Side-chain changes in a minibinder against a nuclear transport factor 2 family protein

The target was a nuclear transport factor 2 family protein from Hyphomicrobiales: MPDLSKRSTAEVLADHLRCRIAGEVEQDIERNYAPDVVVMTAKGMKKGHAAVRDFAKMLVGHVPPGYEFPMKLIEGPFAFIEWRAREPGRSVEDGADSFVVQDGKIVFQSIHYSLQETMPG

The starting design was a helical minibinder of 87 residues: SAEEVKRQIAEALDAFDALLERADRAPDSIDLRDIFFGVLEYGQLRSAAVYLERNFPDDPEVREQLERMRELKPRFFEVLQRIMRAR

The predicted pose of the binder on its target:
Amino acid sequence: MPDLSKRSTAEVLADHLRCRIAGEVEQDIERNYAPDVVVMTAKGMKKGHAAVRDFAKMLVGHVPPGYEFPMKLIEGPFAFIEWRAREPGRSVEDGADSFVVQDGKIVFQSIHYSLQETMPG
Amino acid sequence: SAEEVKRQIAEALDAFDALLERADRAPDSIDLRDIFFGVLEYGQLRSAAVYLERNFPDDPEVREQLERMRELKPRFFEVLQRIMRAR
């Protein structure tokens, strides 16, 4: 069994994004998130795999397919991404997430995005 | 309203300038809360910028704020990387 605890921050981020793009929510949680992970948004803070699962399921229903990542930054245990997702009639133009990775698992994630429901003409 | 969004951007830009100045002057005073609050504020700035650019692209004040934000981005992430590297 591969030892996931030895993965670099870059390897964890890459696997997380792969899972997110593929819609593999439970695999992402098991492989990439600490059981006591903290997730922070503008509305506050939630903790644990249940919080991650709830948020991931909401994203799967809201966010169009075709994720793009115009910026990724990794420095030590810290990762930051800018992301977007577009389809006719719906888009996210402003995705911004940060991550802290410890022992091959995400222990903290902040998430920001807004859904735009009218495409510019 | 556009005026409320412009005010929010101005306040956020001032807060970022203060954070960046403190990071230069007293880097040991910056903790992880400052960084994560900064990242959330940066996300809010991105949302406001999308709104203003989409709805008021020819407004000179909007163009000026968007330019300040473009200049802010590399400064903020350079400071963030420096602080995270030092830890």

The site lay mostly on the target's strands. Target residues Met40, Met71, Leu73, Phe78, Phe80, Val100 and Phe108 provided nonpolar surface, while Glu75, Glu82, Glu93, Asp94 and His112 offered polar, largely acidic partners. The binder met them with its second and third helices. All structures and effects on binding described here were predicted by computation, and none was measured. Each mutant was made from the best design so far, the incumbent, and compared with it.

The first mutant was F36V/F77N/Q81R. Binder Phe36 had rested against target Phe78, Val100 and Phe108, binder Phe77 against target Met71, Leu73 and Phe80, and binder Gln81 against target Leu73 and Glu75. Predicted binding was greatly reduced, and no reliable bound arrangement emerged. Lost nonpolar surface was a plausible cause, but the three changes could not be separated.

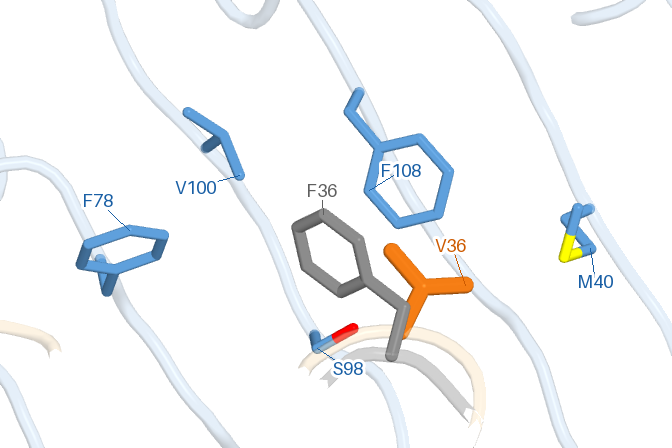
F36V is shown with the old side chain in gray, the new one in orange, and target Met40, Phe78, Ser98, Val100 and Phe108 in blue. The close-ups each come from a single predicted structure, whose polar contacts are dashed; the description keeps to bonds found in a majority of the models.

V50S replaced a valine on the binder's second helix that had touched target Glu93. Predicted binding was essentially unchanged, and the starting design stayed. The serine hydrogen-bonded to target Asp94, and binder Arg54 to target Ser114, while binder Tyr42, Gly43 and Ser47 lost hydrogen bonds. The gains and losses may have cancelled.

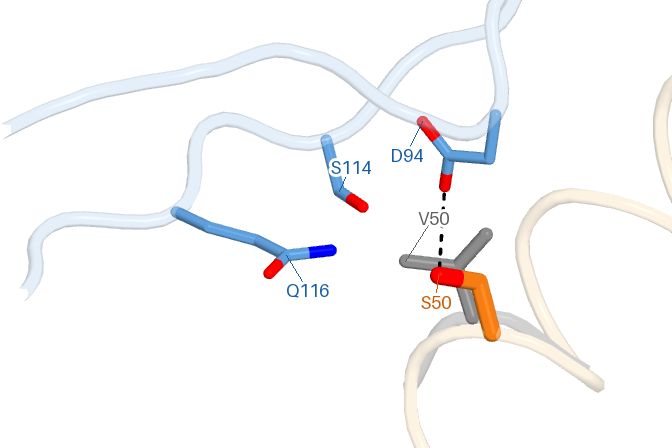
V50S is shown near target Asp94, Ser114 and Gln116, with the old binder laid onto the new pose.

R85W changed the third-helix arginine that had formed a salt bridge with target Glu75. This mutant was predicted to bind far more weakly and could not be placed on the target with confidence. Tryptophan is bulky and neutral, so the loss of charge pairing was a likely reason.

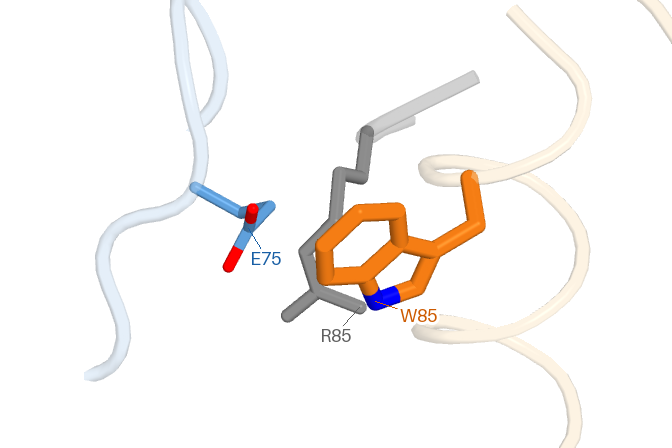
R85W is shown beside target Glu75, with the mutant laid onto the earlier pose.

In S47D/R85L, the binder's Ser47 had hydrogen-bonded to target Asp94 and His112, and its Arg85 had paired with target Glu75. The modelled interaction got much weaker, leaving no dependable structure. The aspartate may have been repelled by target Asp94, and leucine could not form a salt bridge. Either might have been enough.

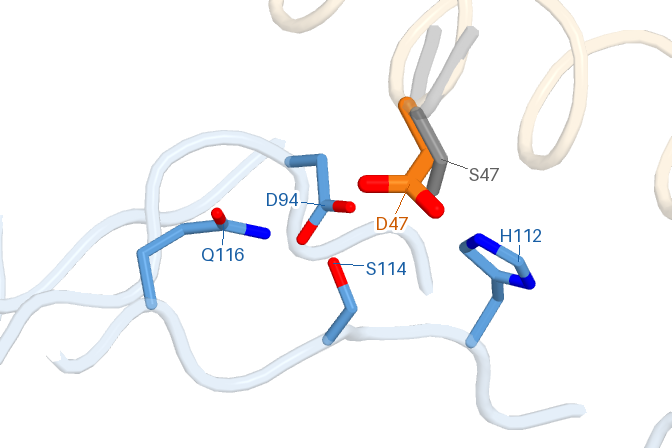
S47D is overlaid on the earlier pose, near target Asp94, His112, Ser114 and Gln116.

F77E altered only the binder ring that had lain against target Met71, Leu73 and Phe80. The result was expected to be a far weaker binder, and its position was uncertain. Burying a carboxylate among nonpolar side chains would probably cost it water without supplying a partner.

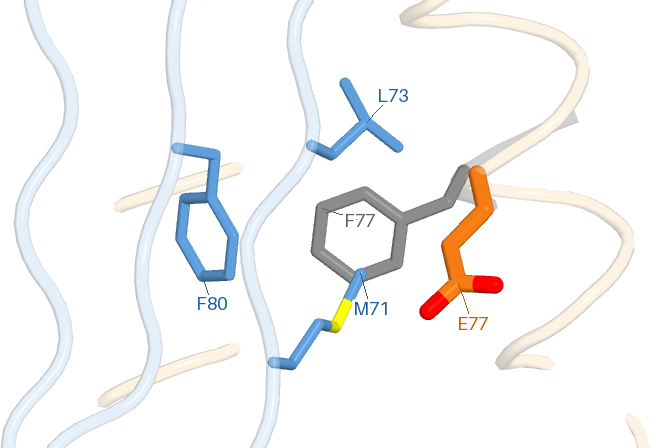
F77E is overlaid on the earlier pose, among target Met71, Leu73 and Phe80.

Y42H exchanged a binder tyrosine that had leaned on target Phe80 and hydrogen-bonded to target Glu82. The mutant was predicted to bind worse. Its contacts could not be assigned reliably, but the shorter histidine may have been unable to serve both partners at once.

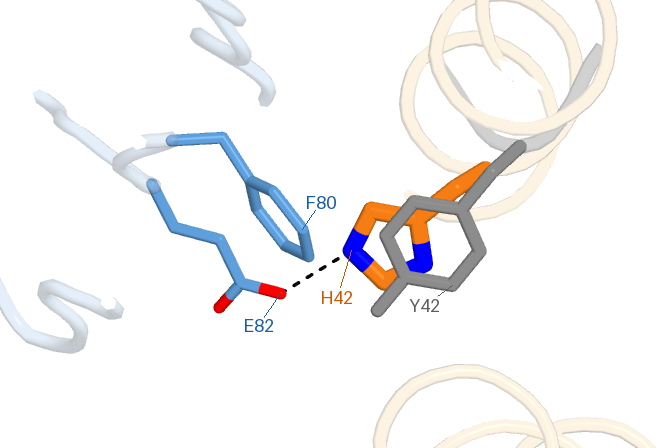
Y42H is shown with target Phe80 and Glu82.

F36R put arginine in place of the binder ring that had touched target Phe78, Val100 and Phe108. Predicted binding stayed about the same, and the change was not kept. The arginine still lay against target Phe108, while binder Val39 gained contact with target Ser98 and binder Ser47 packed against target His112. Arginine's long hydrocarbon stem may have partly substituted for the ring.

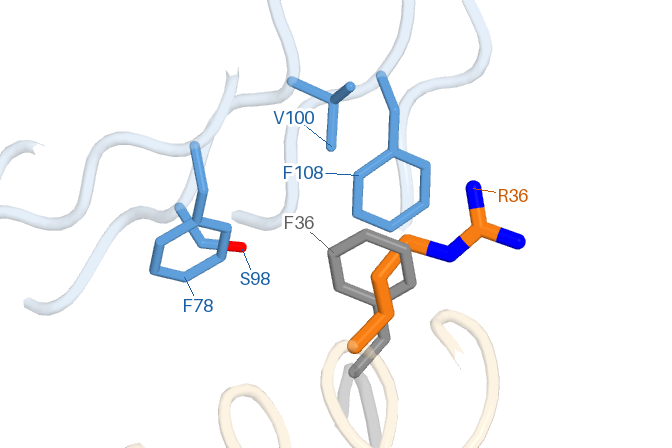
F36R is shown among target Phe78, Ser98, Val100 and Phe108.

K73R swapped one positive side chain for another where binder Lys73 had formed a salt bridge with target Glu82. This mutant was predicted to bind more tightly and became the incumbent. Arginine made the same bridge, so the contacts alone did not explain the gain, although its longer reach and broader charged group may have suited the geometry.

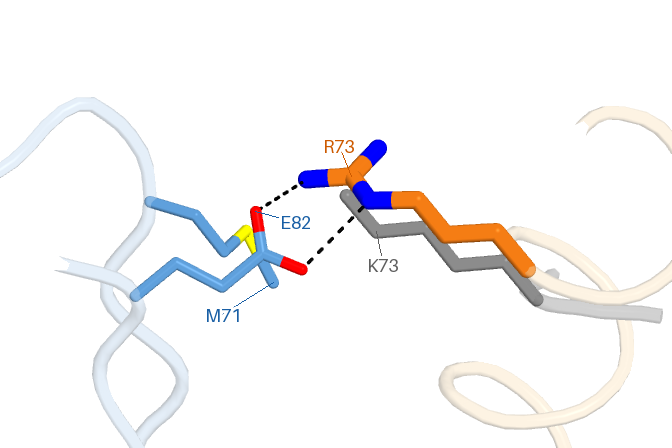
K73R is shown with target Met71 and Glu82.

Y42N/Q81R was built on the K73R design, in which binder Tyr42 had engaged target Phe80 and Glu82, and binder Gln81 had touched target Leu73. Predicted binding fell sharply, with no trustworthy pose. Losing the tyrosine's ring and reach would fit the Y42H result, though this pair did not isolate the cause.

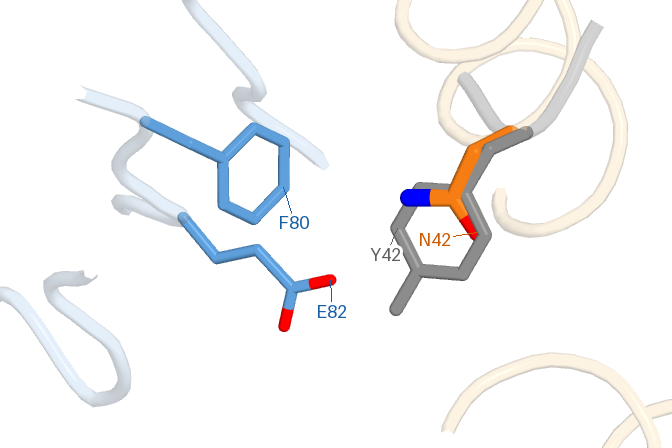
Y42N is shown beside target Phe80 and Glu82.

L40G/L80I changed binder Leu40, which had rested on target Met40, and binder Leu80, which had rested on target Phe78. The modelled interaction got weaker. The isoleucine kept its partner, but the glycine only grazed target His112, and binder Gly43 and Ser47 lost their hydrogen bonds to that histidine. Despite new contacts elsewhere, removing a side chain may have loosened the second helix, though neither change was tried alone.

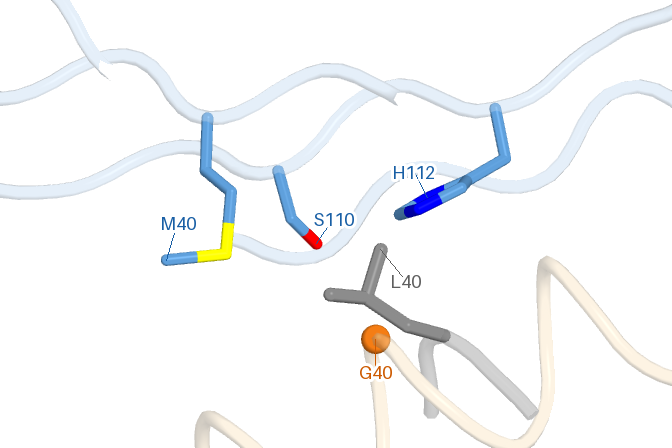
L40G is shown near target Met40, Ser110 and His112.

Next came G43T/R46M/F77A. The backbone of binder Gly43 had hydrogen-bonded to target His112. Binder Arg46 had paired with target Glu82 and hydrogen-bonded to the target backbone at Glu93, Asp94 and Gly95, while binder Phe77 had covered target Met71, Leu73 and Phe80. The mutant was predicted to bind far worse and had no well-defined placement. Crowding by threonine, loss of the arginine's polar network and a gap left by alanine were all possible causes.

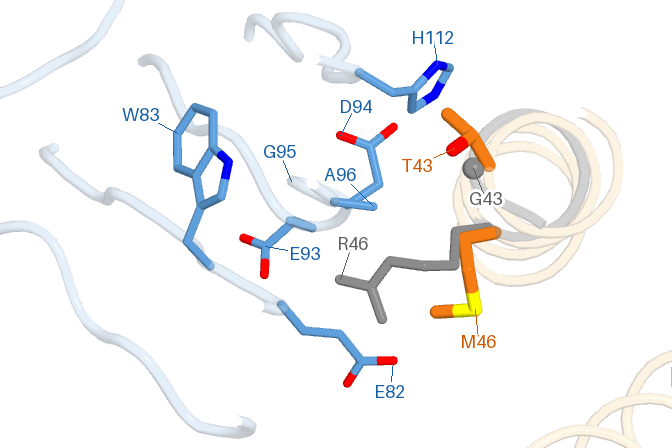
R46M and G43T are overlaid on the earlier pose, near target Glu82, Glu93, Asp94, Gly95 and His112.

R54H replaced a second-helix arginine that had only brushed target loop residues Gln116, Glu117 and Thr118. Predicted binding was reduced. The histidine made no lasting contact with the target. Such light contacts explained little, but a longer-range attraction to target Glu117 may have been lost.

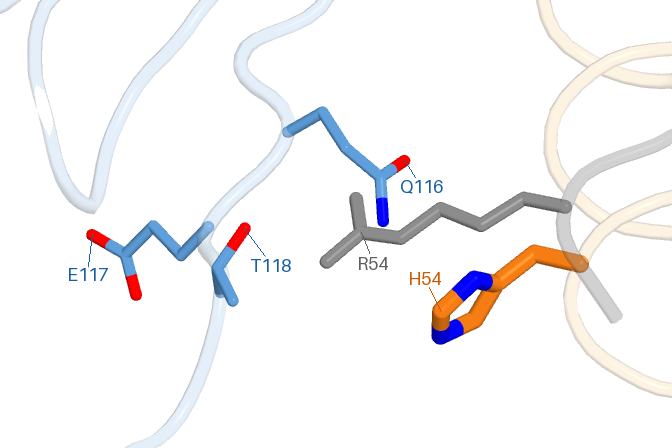
R54H is shown with target Gln116, Glu117 and Thr118.

I35R/F77R placed arginines at binder Ile35, which had skimmed target Phe78, and binder Phe77, which had sat against target Met71, Leu73 and Phe80. This was expected to be a much weaker binder, and no convincing complex was obtained. As with F77E, charge on that nonpolar patch was a likely problem, although I35R may have contributed.

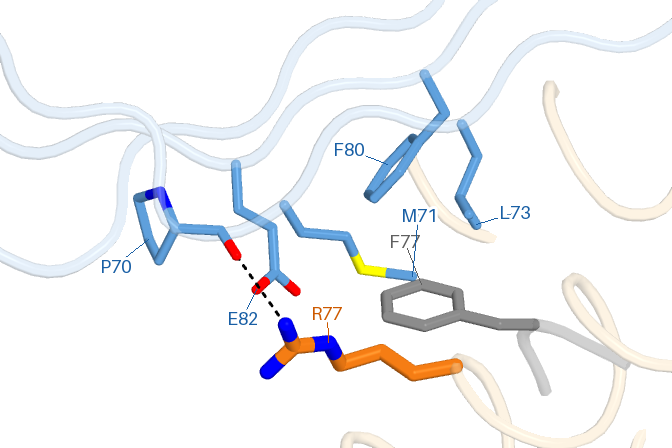
F77R is shown near target Met71, Leu73, Phe80 and Glu82.

In Q44N/V50R/F77W, binder Gln44 had touched target His112, binder Val50 had touched target Glu93 and Gln116, and binder Phe77 had occupied the patch around target Phe80. The modelled interaction became far weaker, and the new contacts were unresolved. Tryptophan may have been too large for the space, but the other changes could also have been responsible.

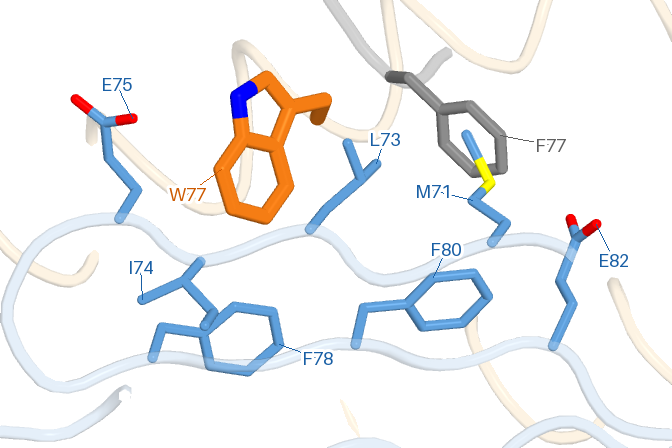
F77W is shown among target residues including Met71, Leu73, Phe78 and Phe80.

Q81R changed just the third-helix glutamine that had lain against target Leu73. Predicted binding improved, and the change joined K73R in the incumbent. The arginine touched the same leucine, so no new contact accounted for the gain, though attraction to nearby target Glu75 was plausible. The result suggested that the earlier mutants containing Q81R had suffered from their other changes.

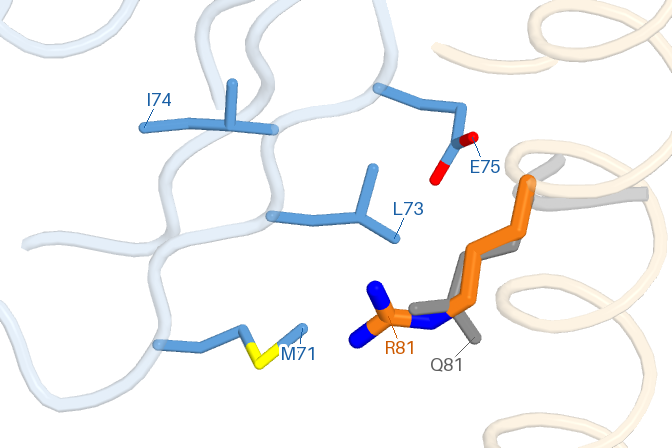
Q81R is shown with target Met71, Leu73, Ile74 and Glu75.

V39I/F77L altered binder Val39, which had contacted target Phe80 and Ser98, and binder Phe77, which had contacted target Met71, Leu73 and Phe80. The mutant was predicted to bind better, and both changes were carried forward. The isoleucine kept valine's partners and added target Phe78, while the leucine retained target Met71 and Phe80. Binder Leu80 shifted from target Phe78 to Phe80, and binder Arg54 hydrogen-bonded to the backbone of target Glu117. Enlarging one nonpolar side chain while shrinking another may have improved the fit, but neither could be credited alone.

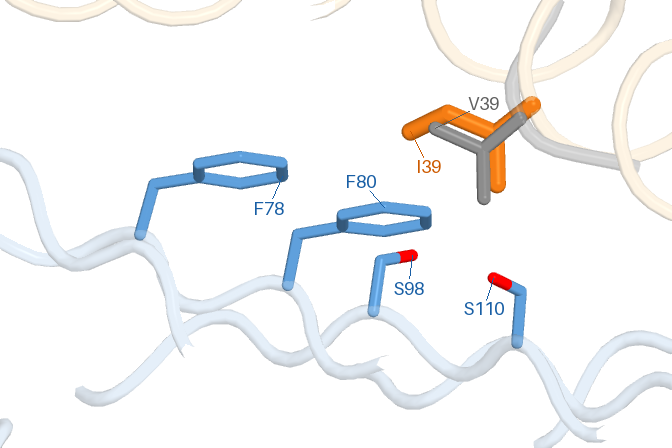
V39I is shown with target Phe78, Phe80, Ser98 and Ser110.

E21D/F37G/E41Q changed Glu21 on the binder's first helix and Phe37 and Glu41 on its second, none of which had consistently touched the target. The modelled interaction got stronger, making this the incumbent. The new residues also stayed out of contact. Elsewhere, binder Phe76 met target Phe80, binder Leu80 regained target Phe78, and binder Arg54 lost its hydrogen bond to target Glu117. The cause was unclear; a small helix shift or less negative charge near an acidic site might have helped.

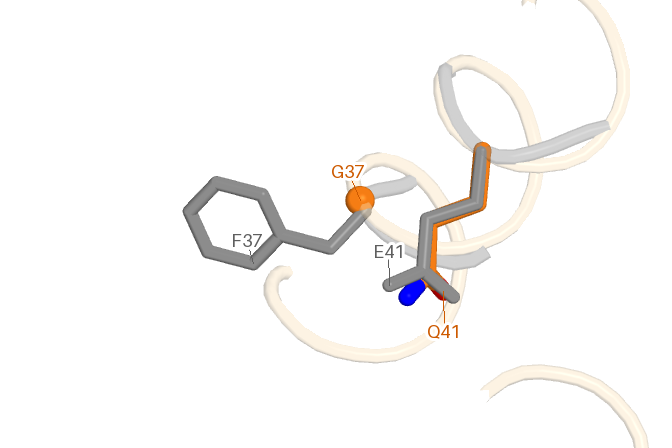
F37G and E41Q are shown, with no target residue close enough to draw.

R54H was then tried on this incumbent, where binder Arg54 again had only fleeting contact with target Gln116, Glu117 and Thr118. It was predicted to bind much more weakly. The histidine just reached target Thr118. The contacts did not explain so large a loss, but the repeated result hinted that arginine's charge or length mattered.

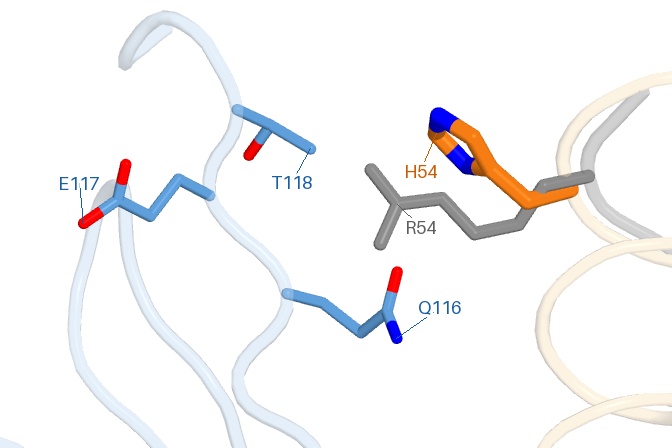
R54H is shown near target Gln116, Glu117 and Thr118.

R87Q replaced the binder's terminal arginine, which had made no persistent contact with the target. Predicted binding was about the same, and the incumbent stayed. The glutamine was equally uninvolved, probably because this position lay outside the interface.

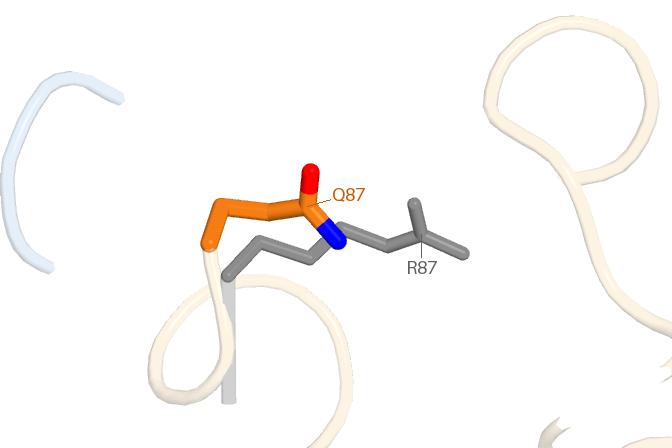
R87Q is shown, with no target residue near enough to appear.

The best design overall carried E21D/F37G/V39I/E41Q/K73R/F77L/Q81R. It had a confidently modelled interface and was predicted to bind far more tightly than the starting design: SAEEVKRQIAEALDAFDALLDRADRAPDSIDLRDIFGGILQYGQLRSAAVYLERNFPDDPEVREQLERMRELRPRFLEVLRRIMRAR

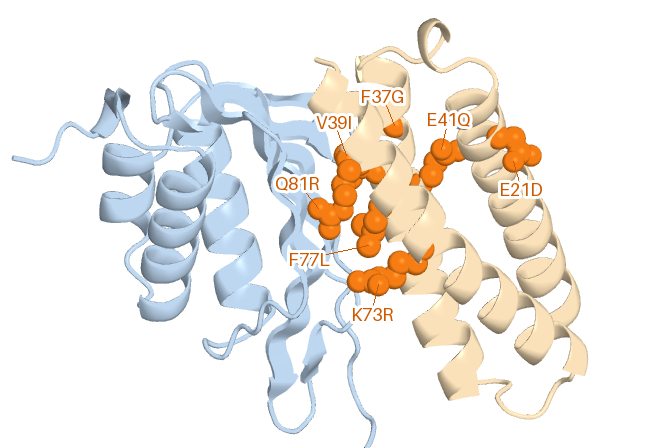
The whole final complex is shown with the target in pale blue, the binder in pale orange and the side chains that differ from the start as orange spheres.

The predictions favored a nonpolar center over target Phe78 and Phe80, formed by binder Ile39, Tyr42, Phe76, Leu77, Leu80 and Met84, with binder Leu40 on target Met40. Binder position 77 suited phenylalanine or, alongside Ile39, leucine. Glutamate there was strongly disfavored, as were combinations containing asparagine, alanine, arginine or tryptophan. Position 42 favored tyrosine, which both packed and reached target Glu82, over shorter polar residues.

Around that center, the predictions favored binder arginines facing the target's acids: Arg46 and Arg73 at target Glu82, Arg81 and Arg85 near target Glu75, and Arg54 near the target's Glu117 loop. Binder Gly43 and Ser47 supplied hydrogen bonds to target His112, although they, like Leu40 and Arg46, were changed only in combinations. Binder positions 36, 50 and 87 each tolerated a substitution. The changes to avoid, by these predictions, were charge at position 77, a shorter side chain at 42, loss of arginine at 54 or 85, and probably an acid facing target Asp94.